Fitting a nanobody to the aq_1176 protein of Aquifex aeolicus

The site on the uncharacterized protein aq_1176 poses a problem of mixed chemistry. Acidic side chains lie among leucines, small polar groups and a few basic residues, across strands and the neighboring helix and loops. A binder that covers such a surface must make up for the water it strips from charged and polar atoms. All structures and outcomes here come from computation, and none from measurement.

Target sequence: MATKAIPKEQWEKYFDNLSKNLPAVEVQLEVVDKEIGDQVEVEYSPLLGLSYDPKDDVFEIQFRETHDHLIYHPKEIYVEEEDGKITTIEVVDKEGTRYILRIKPAIPLPE

Starting nanobody, numbered sequentially rather than by an antibody scheme: QLQLVESGGGLVQPGGSLRLSCEASGFDISKYSTYWYRQAPGKQRELVAFIGRFGRIEYADSVKGRFTISRDNAKNTVYLQMNSLRPEDTAIYYCAKGRVSSPSSIDYWGKGTPVTVSS

Predicted complex (target, then binder):
Amino acid sequence: MATKAIPKEQWEKYFDNLSKNLPAVEVQLEVVDKEIGDQVEVEYSPLLGLSYDPKDDVFEIQFRETHDHLIYHPKEIYVEEEDGKITTIEVVDKEGTRYILRIKPAIPLPE
Amino acid sequence: QLQLVESGGGLVQPGGSLRLSCEASGFDISKYSTYWYRQAPGKQRELVAFIGRFGRIEYADSVKGRFTISRDNAKNTVYLQMNSLRPEDTAIYYCAKGRVSSPSSIDYWGKGTPVTVSS
Repeated sequence: MATKAIPKEQWEKYFDNLSKNLPAVEVQLEVVDKEIGDQVEVEYSPLLGLSYDPKDDVFEIQFRETHDHLIYHPKEIYVEEEDGKITTIEVVDKEGTRYILRIKPAIPLPE
Repeated sequence: QLQLVESGGGLVQPGGSLRLSCEASGFDISKYSTYWYRQAPGKQRELVAFIGRFGRIEYADSVKGRFTISRDNAKNTVYLQMNSLRPEDTAIYYCAKGRVSSPSSIDYWGKGTPVTVSS
């Protein structure tokens, strides 16, 4: 098990590549905010894709069956790997709010 | 040269149908979210429908069940099928693109195609 920080200059390509041949997966979105607390915002639901737009400085989570989720001004992105596959993605915004994406089943690293 | 060209507008009777096309050139439409907006005289431009980069679709409440957005990646074109047209659908219809599913990400607008629903 390893946690890696993805450098910000790589985010756009990293998530474009990850989403390019995304297998059928479900993602749980948990949001941890110091003032509001810990909430599961989205129970495991089919994921369509992930992207980072450097022009607007926004990370997008697109689900099939519910709202898109936009994370503005992400500061840090971490990827947790297990057996060479991604199990969790954590996005920390500039306010310190943590967005935890748990992926089931684990997916291959982007090429 | 980056372009979005709308077509298919015109004059139609109430209850009629029109199919609008938004043809992209100079970029790959499948890498972007595509938006249909409309603007009636004296009113603000309003969202009609959008199709997200990864395929999620949303409609304005006023057009749900009557309008259908679709994308043909092979033709680099997004369509808006407009059925059961009403006089209040009269407007200039604009195609726009952005990277994400937010109006703030829109970085290019087409020139528009007029639609008039009238006897």

Each variant is compared with its parent sequence, the best design so far. The first parent has no reliably modelled position on the target.

Would G52I, in the binder's CDR2 loop, hurt how it sticks to the target?

Prediction: Yes, it is expected to hurt. Neither the glycine nor the isoleucine version docks convincingly, so contacts cannot explain the loss.

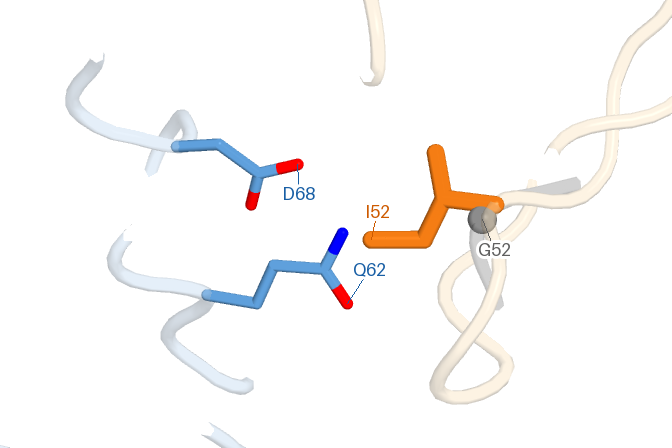
G52I near target Gln62 and Asp68, with the old side chain in gray, the new one in orange and target residues in blue. Here and below, any dashes link polar atoms that lie close in one sampled model; some don't hold up in repeat predictions, and the text doesn't count them.

What do S30Y in CDR1, R56L in CDR2, and V100I and S104E in CDR3 do to binding?

Prediction: They probably impair it. The binder's placement remains uncertain, and none of the mutations can be singled out.

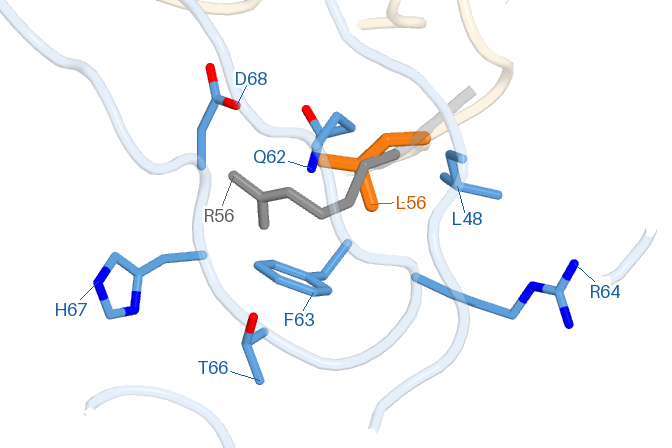
R56L with target residues including Leu48, Gln62 and Asp68.

Do R53K in CDR2 and S104D in CDR3 make a better, worse or equivalent binder?

Prediction: A better binder. A defined pose appears, in which binder Lys53 forms a salt bridge with target Asp16 and a hydrogen bond to target Ser51. Binder Asp104 only grazes target Lys55, Asp56 and Tyr72. The lysine has the clearer contacts, but the credit belongs to the pair, and both enter the parent sequence.

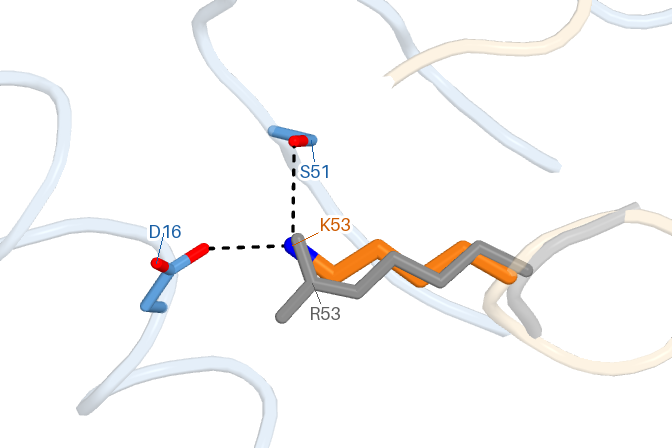
R53K with target Asp16 and Ser51.

Where does G52I stand when made in this new parent?

Prediction: Far behind it. Binder Gly52 lightly brushes target Gln62, and with isoleucine the defined pose disappears. A branched side chain may not fit the loop as it sits in this parent.

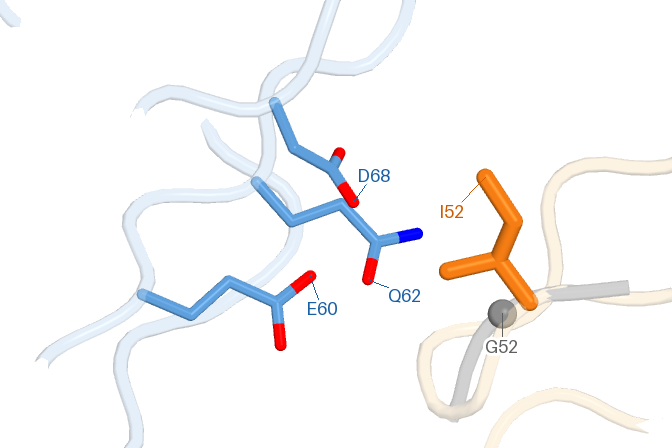
G52I with target Glu60, Gln62 and Asp68.

Suppose P103R is introduced into CDR3. What happens to binding?

Prediction: It would likely weaken greatly. Binder Pro103 has no lasting contact with the target, yet the arginine variant cannot be placed reliably. No lost contact explains this, though proline's rigid ring may help shape the loop here.

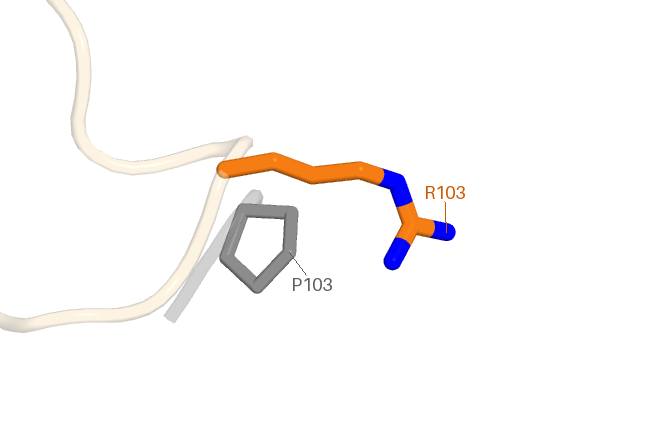
P103R, with no target residue near enough to draw.

Is the variant with R56W and R99H a stronger binder than the parent?

Prediction: No, it is expected to be much weaker. In the parent, binder Arg56 rests against target Leu48, Gln62 and Asp68, with a backbone hydrogen bond to Gln62 and a salt bridge to Asp68. Binder Arg99, in CDR3, pairs with target Glu12 and Asp16. The variant has no settled pose, plausibly because it gives up positive charges facing acids.

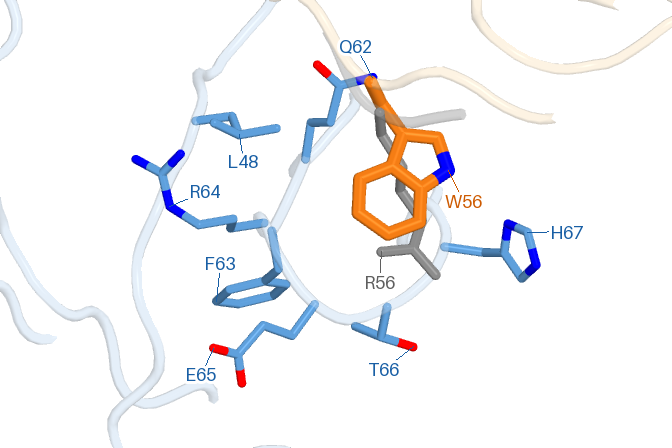
R56W with target residues including Leu48, Gln62 and Arg64.

Would S101N and I106E, both in CDR3, hurt the binder's hold?

Prediction: Yes, they are predicted to hurt badly. Binder Ser101 hydrogen bonds to target Glu60, Gln62 and Asp68, while binder Ile106 just reaches target Lys55. Docking becomes uncertain after the change. Asparagine may disturb the serine's network, or the added acid may suit this acidic site poorly.

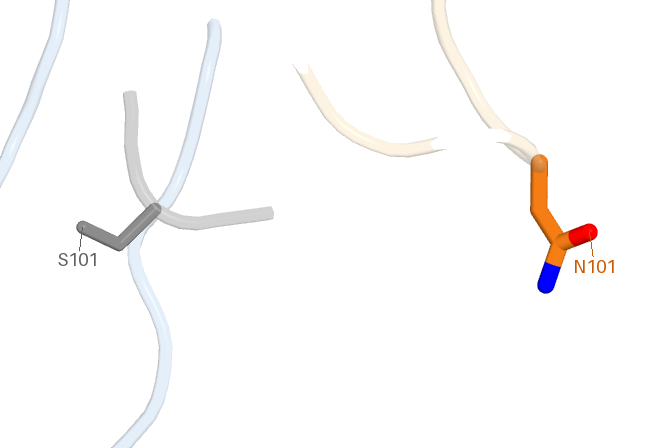
S101N, with the old binder laid onto the new pose and no target residue near enough to draw.

What do G52R, K53R, R56G and V100G together do to binding?

Prediction: They impair modelled binding. The pose shifts, and binder Arg52 takes over the salt bridge to target Asp68 that binder Arg56 makes in the parent. Binder Arg53 still pairs with target Asp16 but lacks the bond to target Ser51. Binder Gly100 trades valine's packing against target Glu60 for a backbone hydrogen bond, and binder Ser101 loses its bonds to target Glu60 and Gln62. The gains apparently do not repay the losses.

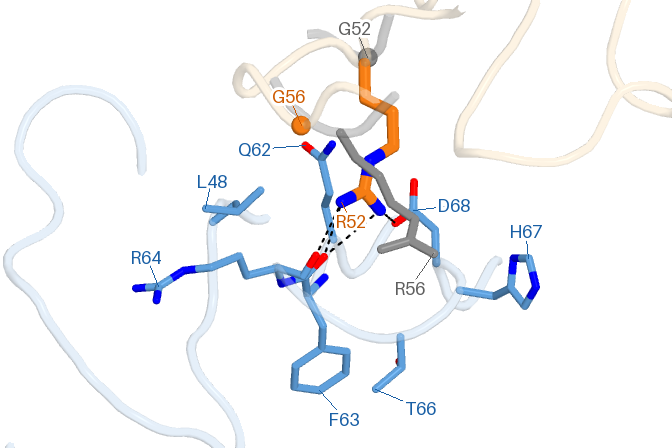
R56G and G52R with target residues including Gln62, Phe63, Arg64 and Asp68.

Is a binder carrying F54W, S101Y, S105N and D107E better, worse or equivalent?

Prediction: About equivalent, so the parent stays. In CDR2, binder Trp54 covers much the same patch as Phe54, around target Ser19, Leu48 and Gly49, and adds a hydrogen bond to target Ser51. Binder Tyr101 gives up the serine's hydrogen bonds, Asn105 stays peripheral, and Glu107 lies near the like charge of target Asp56. In the shifted pose, binder Lys31 gains a salt bridge to target Glu12. Gains and losses seem to cancel.

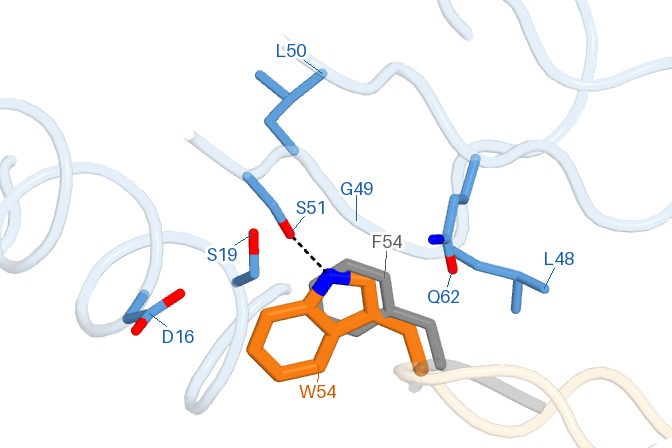
F54W with target residues including Ser19, Leu48, Ser51 and Gln62.

Where does the variant with S30D, G52I, V100T and D104S stand relative to the parent?

Prediction: Behind it. Of the binder residues replaced, only Val100 sits firmly against the target, at its Glu60. The variant lacks a dependable pose, leaving the cause unresolved.

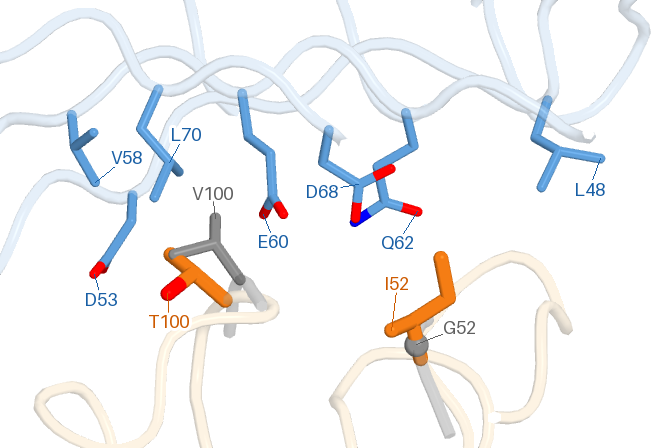
V100T and G52I with target residues including Leu48, Glu60 and Gln62.

Suppose CDR3 receives S102M. What becomes of binding?

Prediction: It is expected to weaken. Binder Ser102 skims target Leu70 and Tyr72. Methionine might seem suited to such hydrophobic neighbors, but no clear pose results, perhaps because this loop position favors a small polar residue.

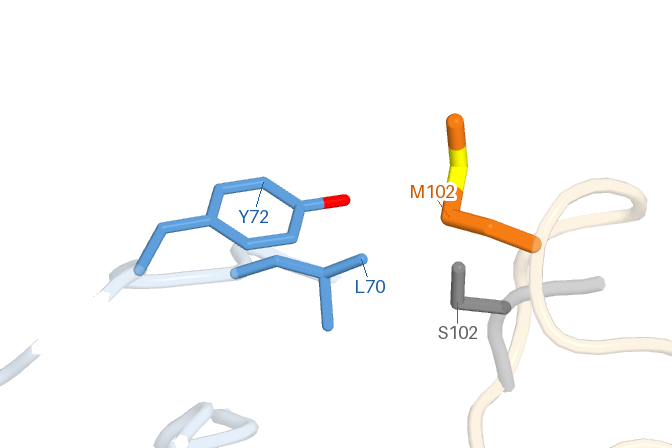
S102M with target Leu70 and Tyr72.

Does the variant with K53Y, F54N, R56Y and D104Y bind more strongly than the parent?

Prediction: No, computed binding is far weaker. The mutations remove the binder's charged partners for target Asp16 and Asp68, along with the ring lying across target Leu48 through Ser51. Losing so much of the CDR2 surface at once may be why no credible pose remains.

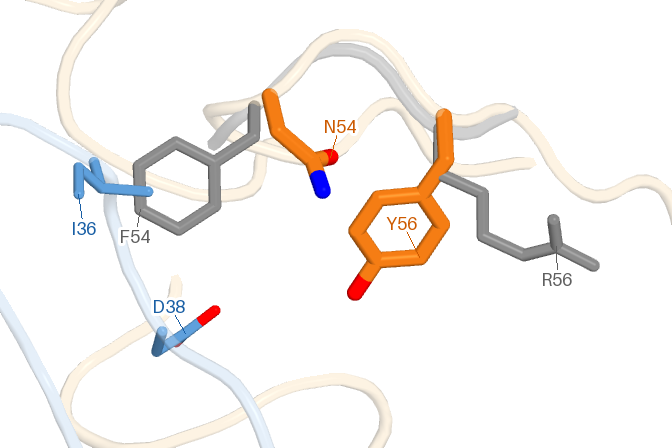
R56Y and F54N with target Ile36 and Asp38, the old binder laid onto the new pose.

Would G52H hurt how the binder sticks?

Prediction: Yes, it should hurt. The glycine's faint contact with target Gln62 gives way to an uncertain placement. As with isoleucine, this parent's arrangement seems to accommodate extra bulk poorly.

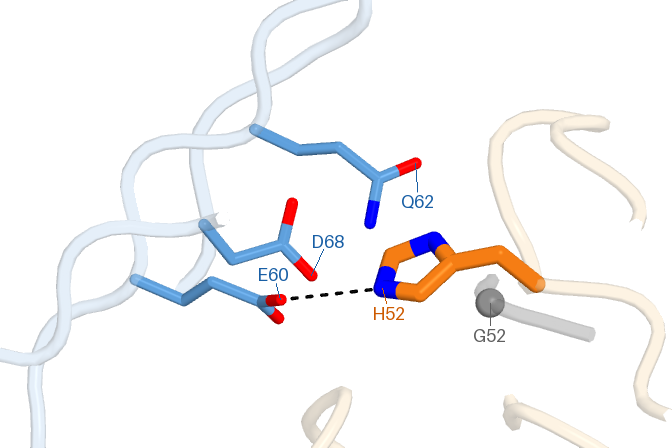
G52H with target Glu60, Gln62 and Asp68.

What does V100R do to binding?

Prediction: It enhances modelled binding. Where valine only leans on target Glu60, binder Arg100 lies along target Asp53, Val58 and Glu60 and forms salt bridges with Asp53 and Asp56. Binder Arg99 also pairs with target Asp56, although it nears target Lys55, and binder Arg56 and Ser101 lose hydrogen bonds. A long, positive side chain appears to suit this acidic cluster well enough to cover those costs. V100R joins the parent sequence.

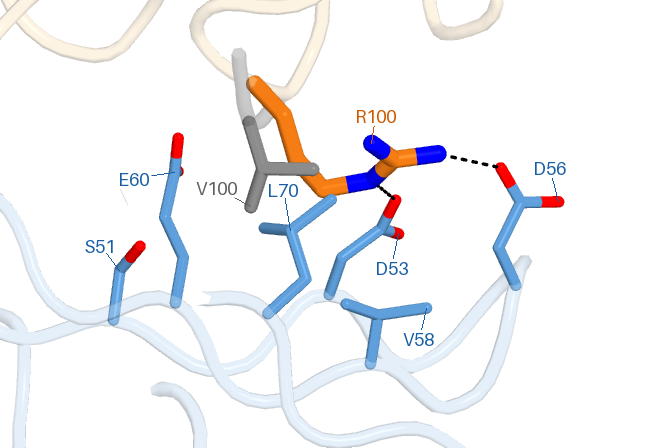
V100R with target residues including Asp53, Asp56, Val58 and Glu60.

Do D28T, G52I, E58V and P103R give a better, worse or equivalent binder?

Prediction: A far better binder. None of the replaced residues holds a steady contact in the parent. Now the pose shifts, and binder Ile52, Val58 and Phe50 gather around target Leu48, which binder Phe54 leaves. Binder Arg103 forms a salt bridge with target Asp68 and a hydrogen bond to the backbone of target Phe63. Binder Thr28, in CDR1, stays out of the interface.

G52I and P103R each do harm alone in an earlier parent, so their value seems to depend on the accompanying mutations and the new pose. No single mutation can take the credit, and all four are carried forward.

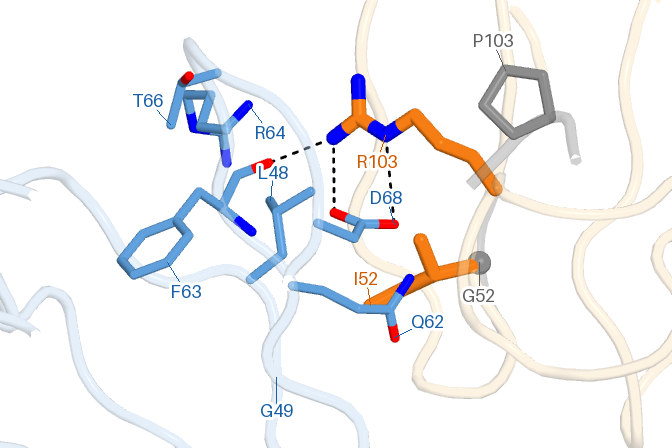
P103R and G52I with target residues including Leu48, Gln62, Phe63 and Asp68, the old binder laid onto the new pose.

Where does R99K stand against this parent?

Prediction: Far behind. Binder Arg99 forms a salt bridge with target Asp56, which lysine scarcely reaches. Elsewhere, binder Val58 leaves target Leu48 and binder Ser102 loses its hydrogen bonds to target Glu60, despite some gains at binder Phe54 and Ser101. Since the charge is unchanged, arginine's reach and broad hydrogen-bonding tip are likely what matter.

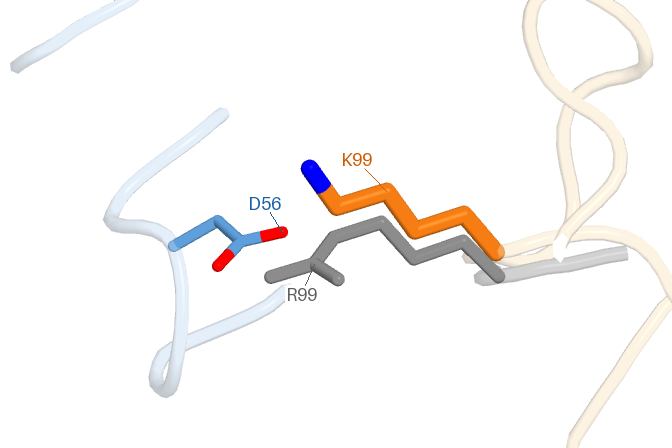
R99K with target Asp56.

Suppose R56Y and S101Q are introduced. What happens to binding?

Prediction: It would likely weaken sharply. In the parent, binder Arg56 lies against target Leu22 and Leu48 and hydrogen bonds to the backbone of target Ser19 and Leu48, while binder Ser101 bonds to target Gln62. The variant has no trustworthy pose, and either replacement could be responsible.

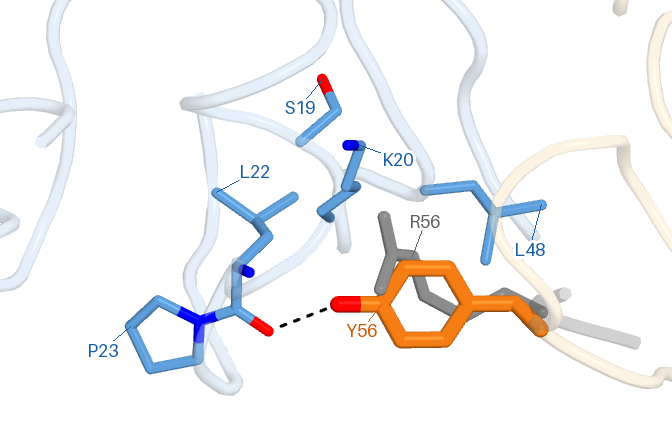
R56Y with target residues including Ser19, Leu22 and Leu48.

The best design overall carries D28T, G52I, R53K, E58V, V100R, P103R and S104D. It has a confidently modelled interface and is predicted to bind far better than the start.

Final sequence: QLQLVESGGGLVQPGGSLRLSCEASGFTISKYSTYWYRQAPGKQRELVAFIIKFGRIVYADSVKGRFTISRDNAKNTVYLQMNSLRPEDTAIYYCAKGRRSSRDSIDYWGKGTPVTVSS

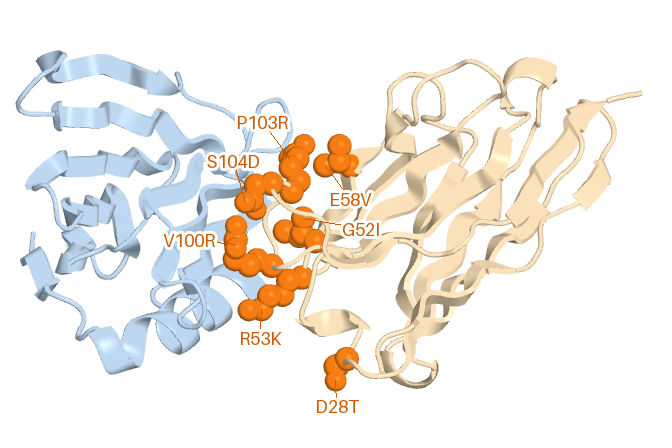
The whole final complex, with the target in pale blue, the binder in pale orange and side chains that differ from the start as orange spheres.

The predictions favor a binder that meets this target's acids with long, positive side chains. Binder Lys53 pairs with target Asp16, binder Arg99 with target Asp56, binder Arg100 with target Asp56 and Glu60, and binder Arg103 with target Asp68. Single mutations support arginine most directly at positions 99 and 100. The favored pose also surrounds target Leu48 with the binder's hydrophobic Phe50, Ile52 and Val58, and sets the binder's aromatic Phe54 near target Ser19 and Ser51. The binder's small, polar Ser101 and Ser102 hydrogen bond to target Gln62 and Glu60, while its Arg56 reaches the target backbone.

The predictions argue against lysine at binder position 99 and methionine at 102, and against replacing binder Arg56, though that is tested only alongside other mutations. They also caution against adding bulk at 52 or arginine at 103 in isolation, since these are favored only in a combination that shifts the pose.